Side-chain edits in a minibinder for KhpA

The target is KhpA, a bacterial RNA-binding protein. The site is a mostly helical surface with a hydrophobic centre, flanked by lysines on one side and an arginine on the other.

Target sequence: MKEFVEYIVKNLVDHPDKVVISEIGGTHTLIIELSVEKSDIGKIIGKKGKTINAIRTLLMSVASRNGIRVNLEILEEANQEEEASQPAT

The binder has 66 residues and meets the site with two helices joined by a loop.

Starting binder sequence: SAEKALARYLAELHRDLMPVYLKMEKILAESTDGPEENASLRRLIRILARLLRRIARYVRRYRRNN

A model of the two together, with the target as the first chain:
């Protein structure tokens, strides 16, 4: 599921290198968390939510075959990679 | 074999996605919105079309070789 979402999303956005996808789930429920560059959020959602709804429909069609409920969530965190590369020297 | 399992999975994926893809094409064709308002949806449809063609090609090649 993650690979499918990744393929779709990376081809939709202008910053594919900023796409981060996490799968969280148990046996019967899957949560896919999607993080993209802030300027690309609109490309994922689309006008009137048409694009995100289409992506959700695709995921549900595939997941339903396997008896899995899938939720797609877009994380609106501006930047969760804190630069903790160096403590004060 | 892993190749047989992958070919089966991809064939099933194609079967699940094709009706959704066709529905999205119909929505776009019947939309009164301009091309700019549907740009993201149109791009998604192109991605799906490419993916579906790649899947079909892989599954066909596997079946010919096995």
């Amino acid at each position: 599921m993650k690979e499918f979402v990744e393929y779709i999303v990376k081809n939709l956005v202008d910053h594919p290198d900023k796409v981060v996808i996490s799968e969280i789930g148990g046996t019967h429920t899957l949560i896919i968390e999607l993080s993209v560059e802030k300027s690309d959020i609109g490309k994922i959602i689309g006008k009137k939510g048409k694009t995100i709804n289409a992506i959700r429909t695709l995921l549900m069609s595939v997941a339903s075959r396997n008896g899995i409920r899938v939720n797609l969530e877009i994380l609106e965190e501006a930047n969760q990679e804190e630069e903790a590369s160096q403590p004060a020297t | 074999s892993a190749e047989k399992a992958l070919a089966r999975y991809l064939a099933e994926l194609h079967r699940d996605l094709m009706p959704v893809y066709l529905k999205m094409e119909k929505i776009l064709a019947e939309s009164t919105d301009g091309p700019e308002e549907n740009a993201s949806l149109r791009r998604l449809i192109r991605i799906l079309a490419r993916l579906l063609r790649r899947i079909a090609r892989y599954v066909r090649r596997y079946r010919r070789n096995n």

Every structure and outcome here reflects a computed view of the interface, and none comes from an experiment. Each design is made from, and compared with, the best one so far, called the working design.

Binder residues T32, in the loop, and R54, in the second helix, have no lasting contact with the target. Is the binder predicted to bind better with T to E at position 32 and R to M at position 54? No, about the same, so the start remains the working design. M54 only grazes target Y7, while binder E12 leaves target R65 and binder N38 loses its hydrogen bond to target K50. Both edits probably lie too far out to matter much.

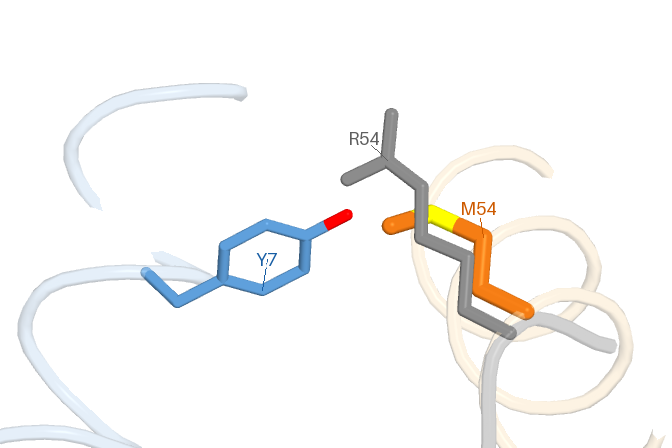
R to M at position 54, with the old side chain in gray, the new one in orange and target Y7 in blue. Throughout, dashed lines are the polar contacts of just the one model drawn; the text counts only contacts that most of the models share.

Binder L41, in the second helix, rests against target K50 and has a backbone hydrogen bond to target T51. Would a variant with L to F at position 41 be expected to bind better or worse? Far better, and it becomes the working design. F41 keeps both contacts and also reaches target A54. Binder I27 now meets target K50, though binder M24 leaves target L58. The broad ring probably fills space that leucine leaves open beside the lysine's hydrocarbon stem.

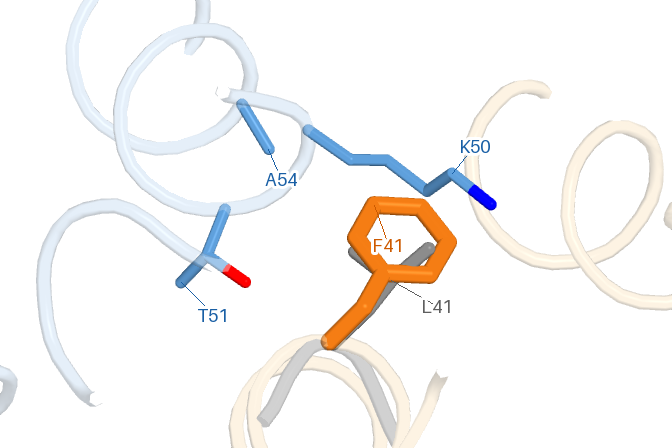
L to F at position 41, with target K50, T51 and A54.

In the first helix, binder E12 lies against target R65. Is modelled binding worse or better with E to A at position 12? Neither, and the edit is set aside. A12 hardly reaches the arginine, which suggests that the glutamate adds little overall despite its complementary charge.

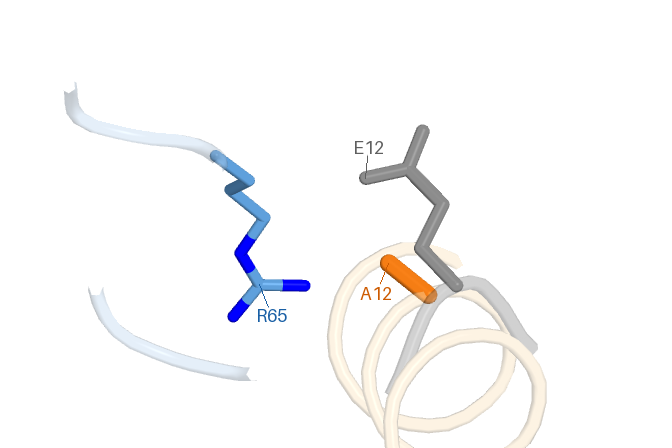
E to A at position 12, with target R65.

The working design therefore still has E12 against target R65. Does predicted binding improve with E to G at position 12? Yes, and the edit is carried forward. G12 makes a backbone hydrogen bond to R65, binder Y9 engages target R65 and N66, and binder L44 reaches target L58. In exchange, binder D16 loses its backbone hydrogen bond to target S61 and its packing against R65, and binder L17 leaves target F4. Having no side chain may let the arginine approach the helix in a way that even alanine prevents.

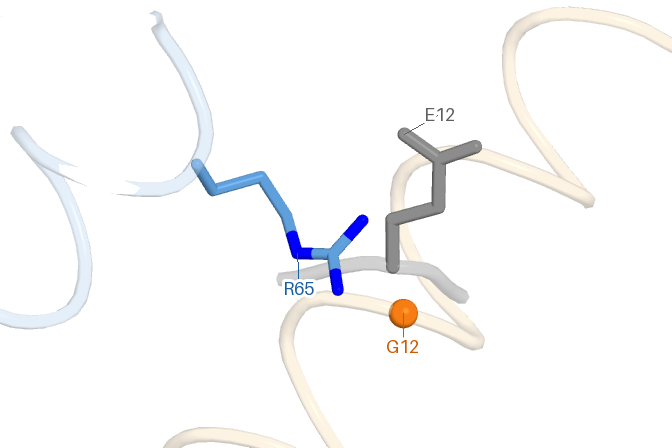
E to G at position 12, with target R65.

Binder E37, early in the second helix, leans on target K47. Should we expect better or worse binding from E to A at position 37? About the same, so E37 stays. Alanine still touches the lysine, and the negative charge appears dispensable.

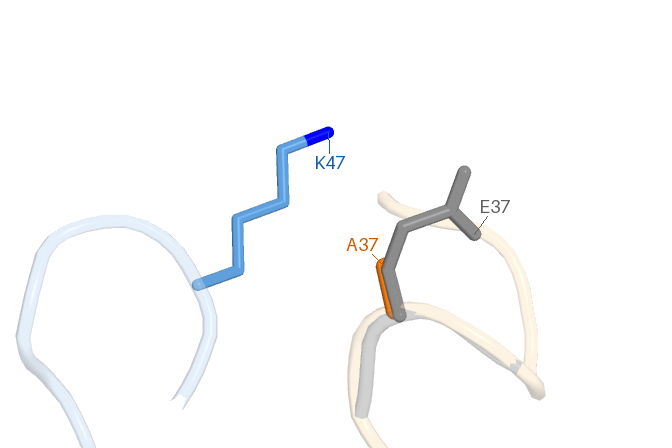
E to A at position 37, with target K47.

Binder L44, in the second helix, sits among target I8, L12, A54, I55 and L58. Is computed binding worse or better with L to F at position 44? Worse, and leucine is retained. F44 keeps these partners except L12, while binder L17 gains contact with target V62 and binder M24 with target T57. The rigid ring probably fits this hydrophobic hollow less well than a branched side chain.

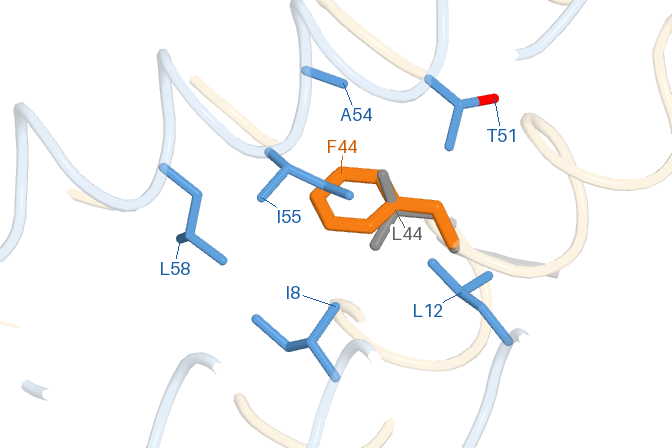
L to F at position 44, with target I8, L12, T51, A54, I55 and L58.

Binder F41 covers target K50 and A54 and has its backbone hydrogen bond to target T51. Is the binder predicted to do better with F to Q at position 41? No, far worse, so F41 stays. Q41 only brushes K50 and T51. Binder N38 also loses its bond to target K50, and binder L44 its contact with target L58. A flexible polar side chain seems a poor substitute for the ring's nonpolar face.

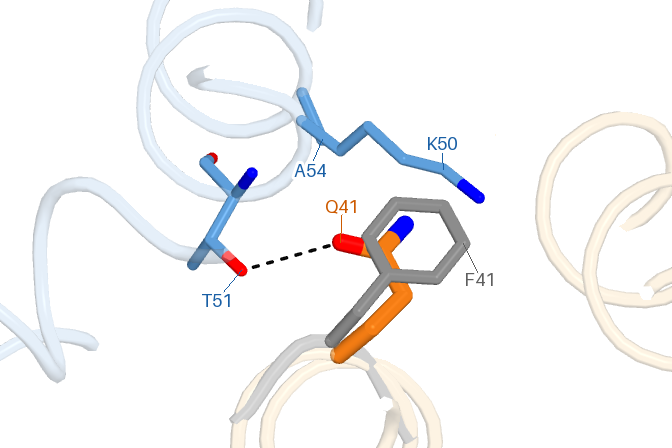
F to Q at position 41, with target K50, T51 and A54.

Binder E37 still lies against target K47. For someone weighing an order of the variant with E to W at position 37, is expected binding better or worse? Far worse, and the edit is dropped. W37 touches the same lysine, so the contacts do not explain the fall. Since alanine is tolerated, bulk is a likelier cause than lost charge.

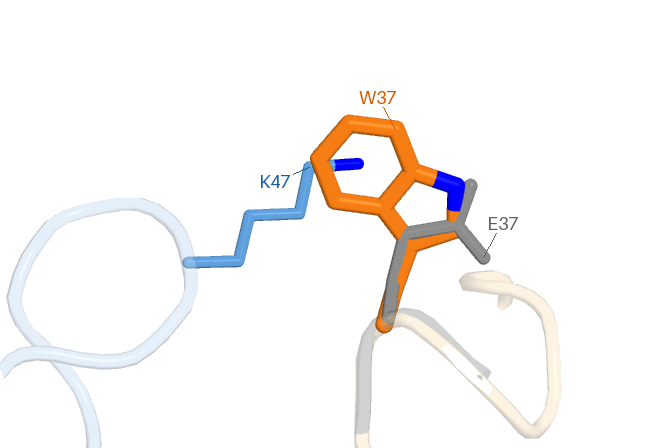
E to W at position 37, with target K47.

Binder D16, in the first helix, forms a salt bridge with target R65, and binder S31, in the loop, lightly touches target K50. Is predicted binding worse or better with D to Q at position 16 and S to W at position 31? Far worse, and neither is kept. Q16 lies against target S61 and R65 and hydrogen bonds to the S61 backbone and target S64, while W31 meets target K47 and K50. However, the D16 salt bridge is gone, and K50 loses its salt bridge with binder D33 and its hydrogen bond with binder N38. The lost charge pairs may outweigh the gains, though the two edits cannot be separated.

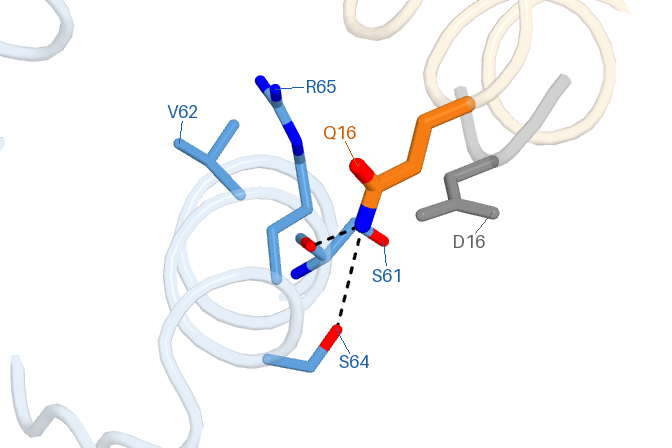
D to Q at position 16, with target S61, V62, S64 and R65.

Binder S31 has just that glancing contact with target K50. Does S to A at position 31 improve modelled binding? No, it is worse, and serine stays. A31 also grazes K50, but the salt bridge from binder D33 to that lysine again disappears. The serine hydroxyl may help hold the loop in a shape that presents D33.

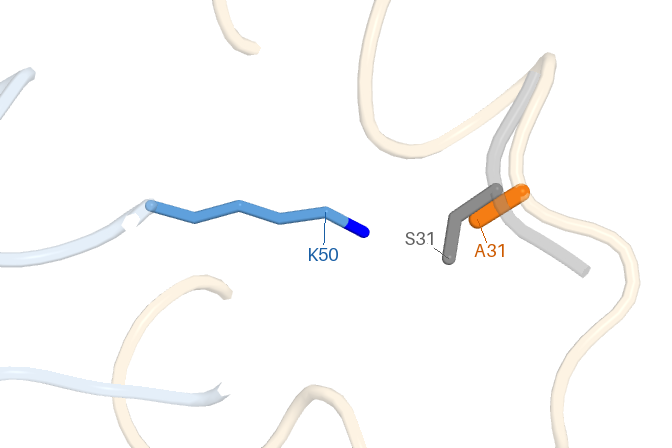
S to A at position 31, with target K50.

Binder F41 remains in contact with target K50, T51 and A54. Would F to H at position 41 be expected to strengthen or weaken binding? Weaken it greatly, so the working design is unchanged. H41 makes only faint contact with K50 and T51. Aromatic character alone seems insufficient when the ring is smaller and more polar.

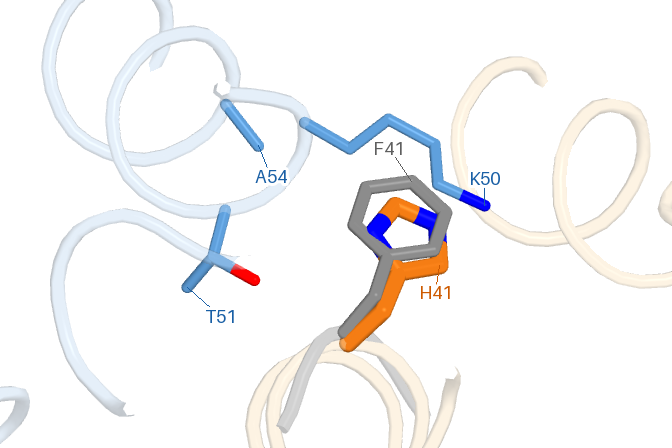
F to H at position 41, with target K50, T51 and A54.

Binder Y9, in the first helix, rests on target R65 and N66 and hydrogen bonds to the latter. Is computed binding worse or better with Y to F at position 9? Worse, and tyrosine is retained. F9 has no persistent contact with the target. The edit removes only a hydroxyl, so that group's hydrogen bond probably anchors the ring.

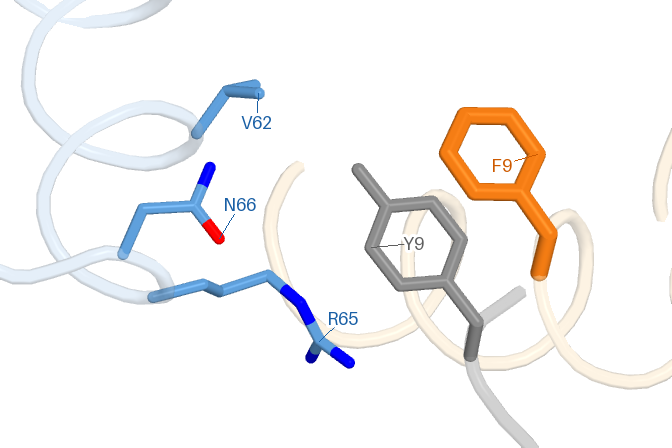
Y to F at position 9, with target V62, R65 and N66.

Binder N38, in the second helix, hydrogen bonds to target K50. Is the binder predicted to bind better with N to V at position 38? No, about the same, and N38 stays. V38 does not engage the target, and binder F41 slips off target A54. The hydrogen bond seems to be worth little, perhaps because water can replace it.

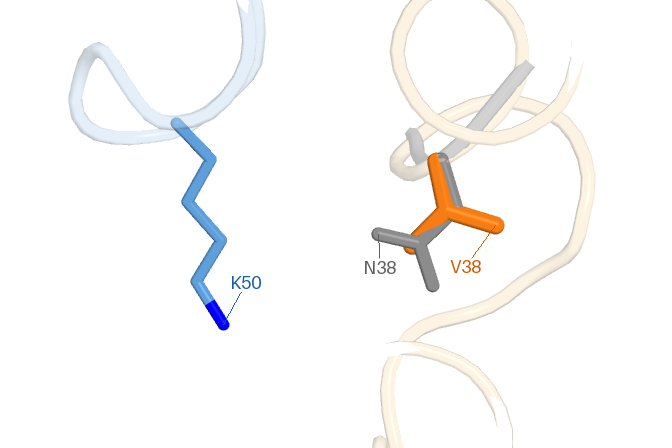
N to V at position 38, with target K50.

Binder L13, in the first helix, nestles against target V62 and R65. Should a variant with L to H at position 13 be expected to bind better or worse? Worse, so it is set aside. H13 keeps both neighbours, and binder E3 and L6 pick up target Y7 and F4, respectively. Yet binder Y9 loses its packing against R65 and its bond to target N66, and binder G12 loses its bond to R65. The polar ring appears to unsettle the arrangement around the arginine.

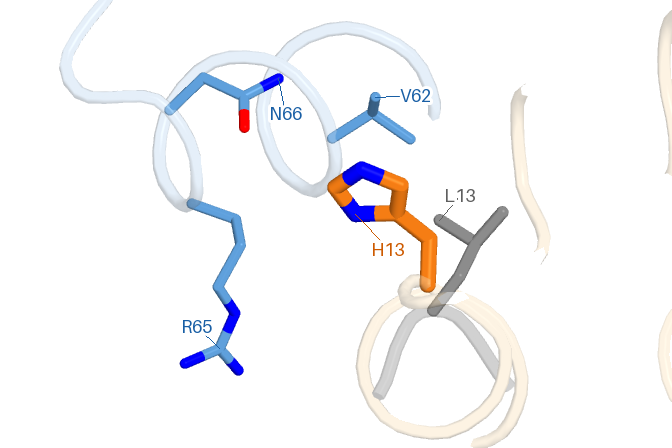
L to H at position 13, with target V62, R65 and N66.

Binder V20, in the first helix, touches target T57 and L58, and binder L48 meets that same leucine from the second helix. Is modelled binding worse or better with V to I at position 20 and L to V at position 48? Better, and both edits enter the working design. Each position keeps its partners, and binder F41 loses contact with target A54, so the contacts offer no clear explanation. One side chain growing as the other shrinks may improve the fit around L58, but neither can be credited alone.

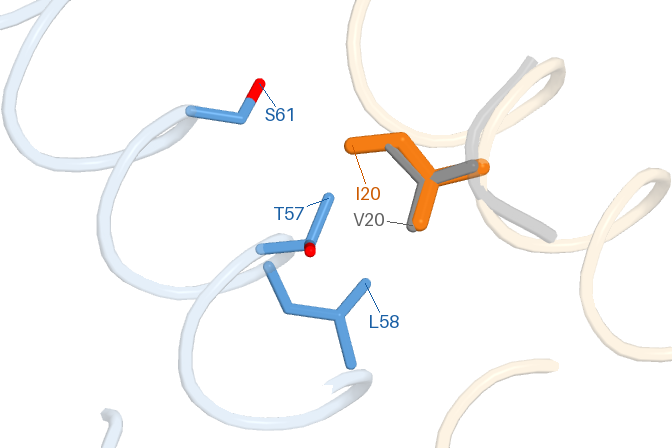
V to I at position 20, with target T57, L58 and S61.

Binder I20 now lies on target T57 and L58, while binder F41 lies on target K50 and keeps its backbone bond to target T51. Does predicted binding improve with I to M at position 20 and F to Y at position 41? No, it is worse, and both are dropped. M20 extends its reach to target S61 and Y41 retains the contacts of phenylalanine, but binder L44 leaves target L12. The longer chain, the added hydroxyl or both could disturb the packing.

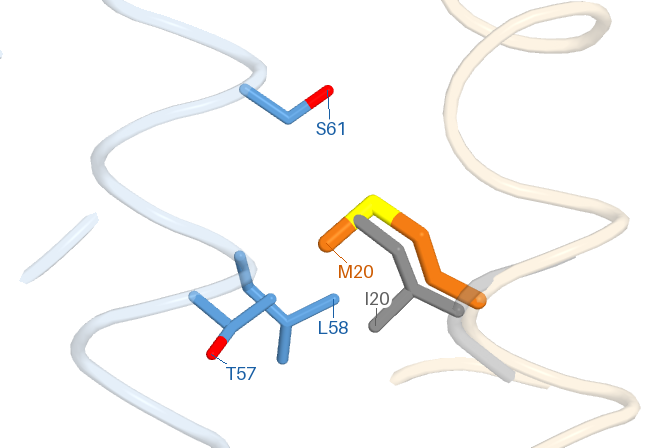
I to M at position 20, with target T57, L58 and S61.

Binder E37 touches target K47, and binder L44 is surrounded by target I8, L12, T51, A54, I55 and L58. Would E to Y at position 37 with L to M at position 44 give better or worse predicted binding? Far worse, so neither is carried forward. Y37 stays against K47, but M44 loses I8, L12 and L58. Poorer central packing is a plausible cause, although the tryptophan design suggests that a large ring at position 37 could also contribute.

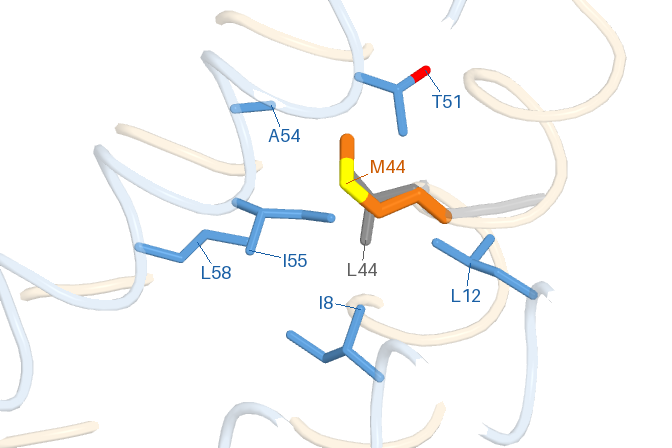
L to M at position 44, with target I8, L12, T51, A54, I55 and L58.

Binder R15, in the first helix, puts a positive charge near target R65, and binder N38 hydrogen bonds to target K50. Is computed binding worse or better with R to Q at position 15 and N to I at position 38? Neither, and the working design stands. Q15 has no stable target contact and I38 only skims K50. Binder L13 gains contact with R65, while binder S31 loses a hydrogen bond it makes to K50 in the working design. Relief of repulsion may offset the lost bonds, or both effects may be small.

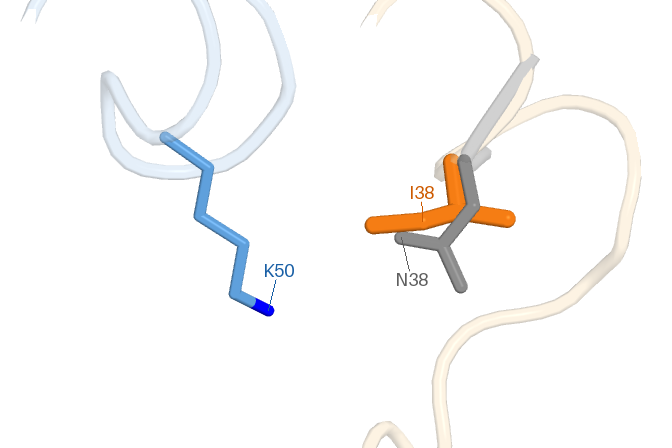
N to I at position 38, with target K50.

The best design of the series carries E to G at position 12, V to I at position 20, L to F at position 41 and L to V at position 48. It is predicted to bind far better than the start, and its interface is modelled with confidence.

Final binder sequence: SAEKALARYLAGLHRDLMPIYLKMEKILAESTDGPEENASFRRLIRIVARLLRRIARYVRRYRRNN

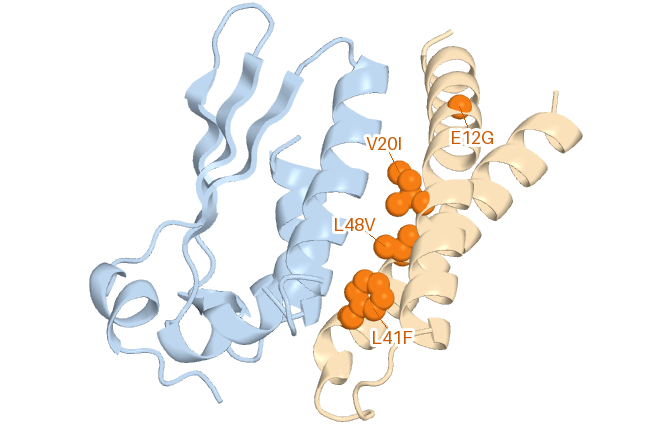
The whole final complex, with the target in pale blue, the binder in pale orange and the side chains that differ from the start as orange spheres.

At the hydrophobic centre of KhpA, the predictions favor branched aliphatic side chains. Binder L44 reaches target I8, L12, A54, I55 and L58, supported by binder I47 and L51, which are not varied here. Binder I20 and V48 are favored as a pair around target L58. Beside target K50, position 41 does best with the nonpolar ring of phenylalanine, well ahead of leucine, glutamine or histidine.

At the charged edges, the predictions favor well-placed polar groups. Around target R65 and N66, that means the hydroxyl of binder Y9, the accessible backbone of G12 and the neighbouring nonpolar L13, with D16 supplying a salt bridge that is never tested alone. Near target K50, it means binder S31 together with the D33 salt bridge. Binder positions 15, 32, 38 and 54 appear tolerant of the edits tried, and position 37 accepts alanine.

The predictions disfavor tryptophan at binder position 37, phenylalanine at 44, histidine at 13 and polar replacements at 41. They also caution against judging an edit by added contacts, since several designs gain new ones and still fare worse.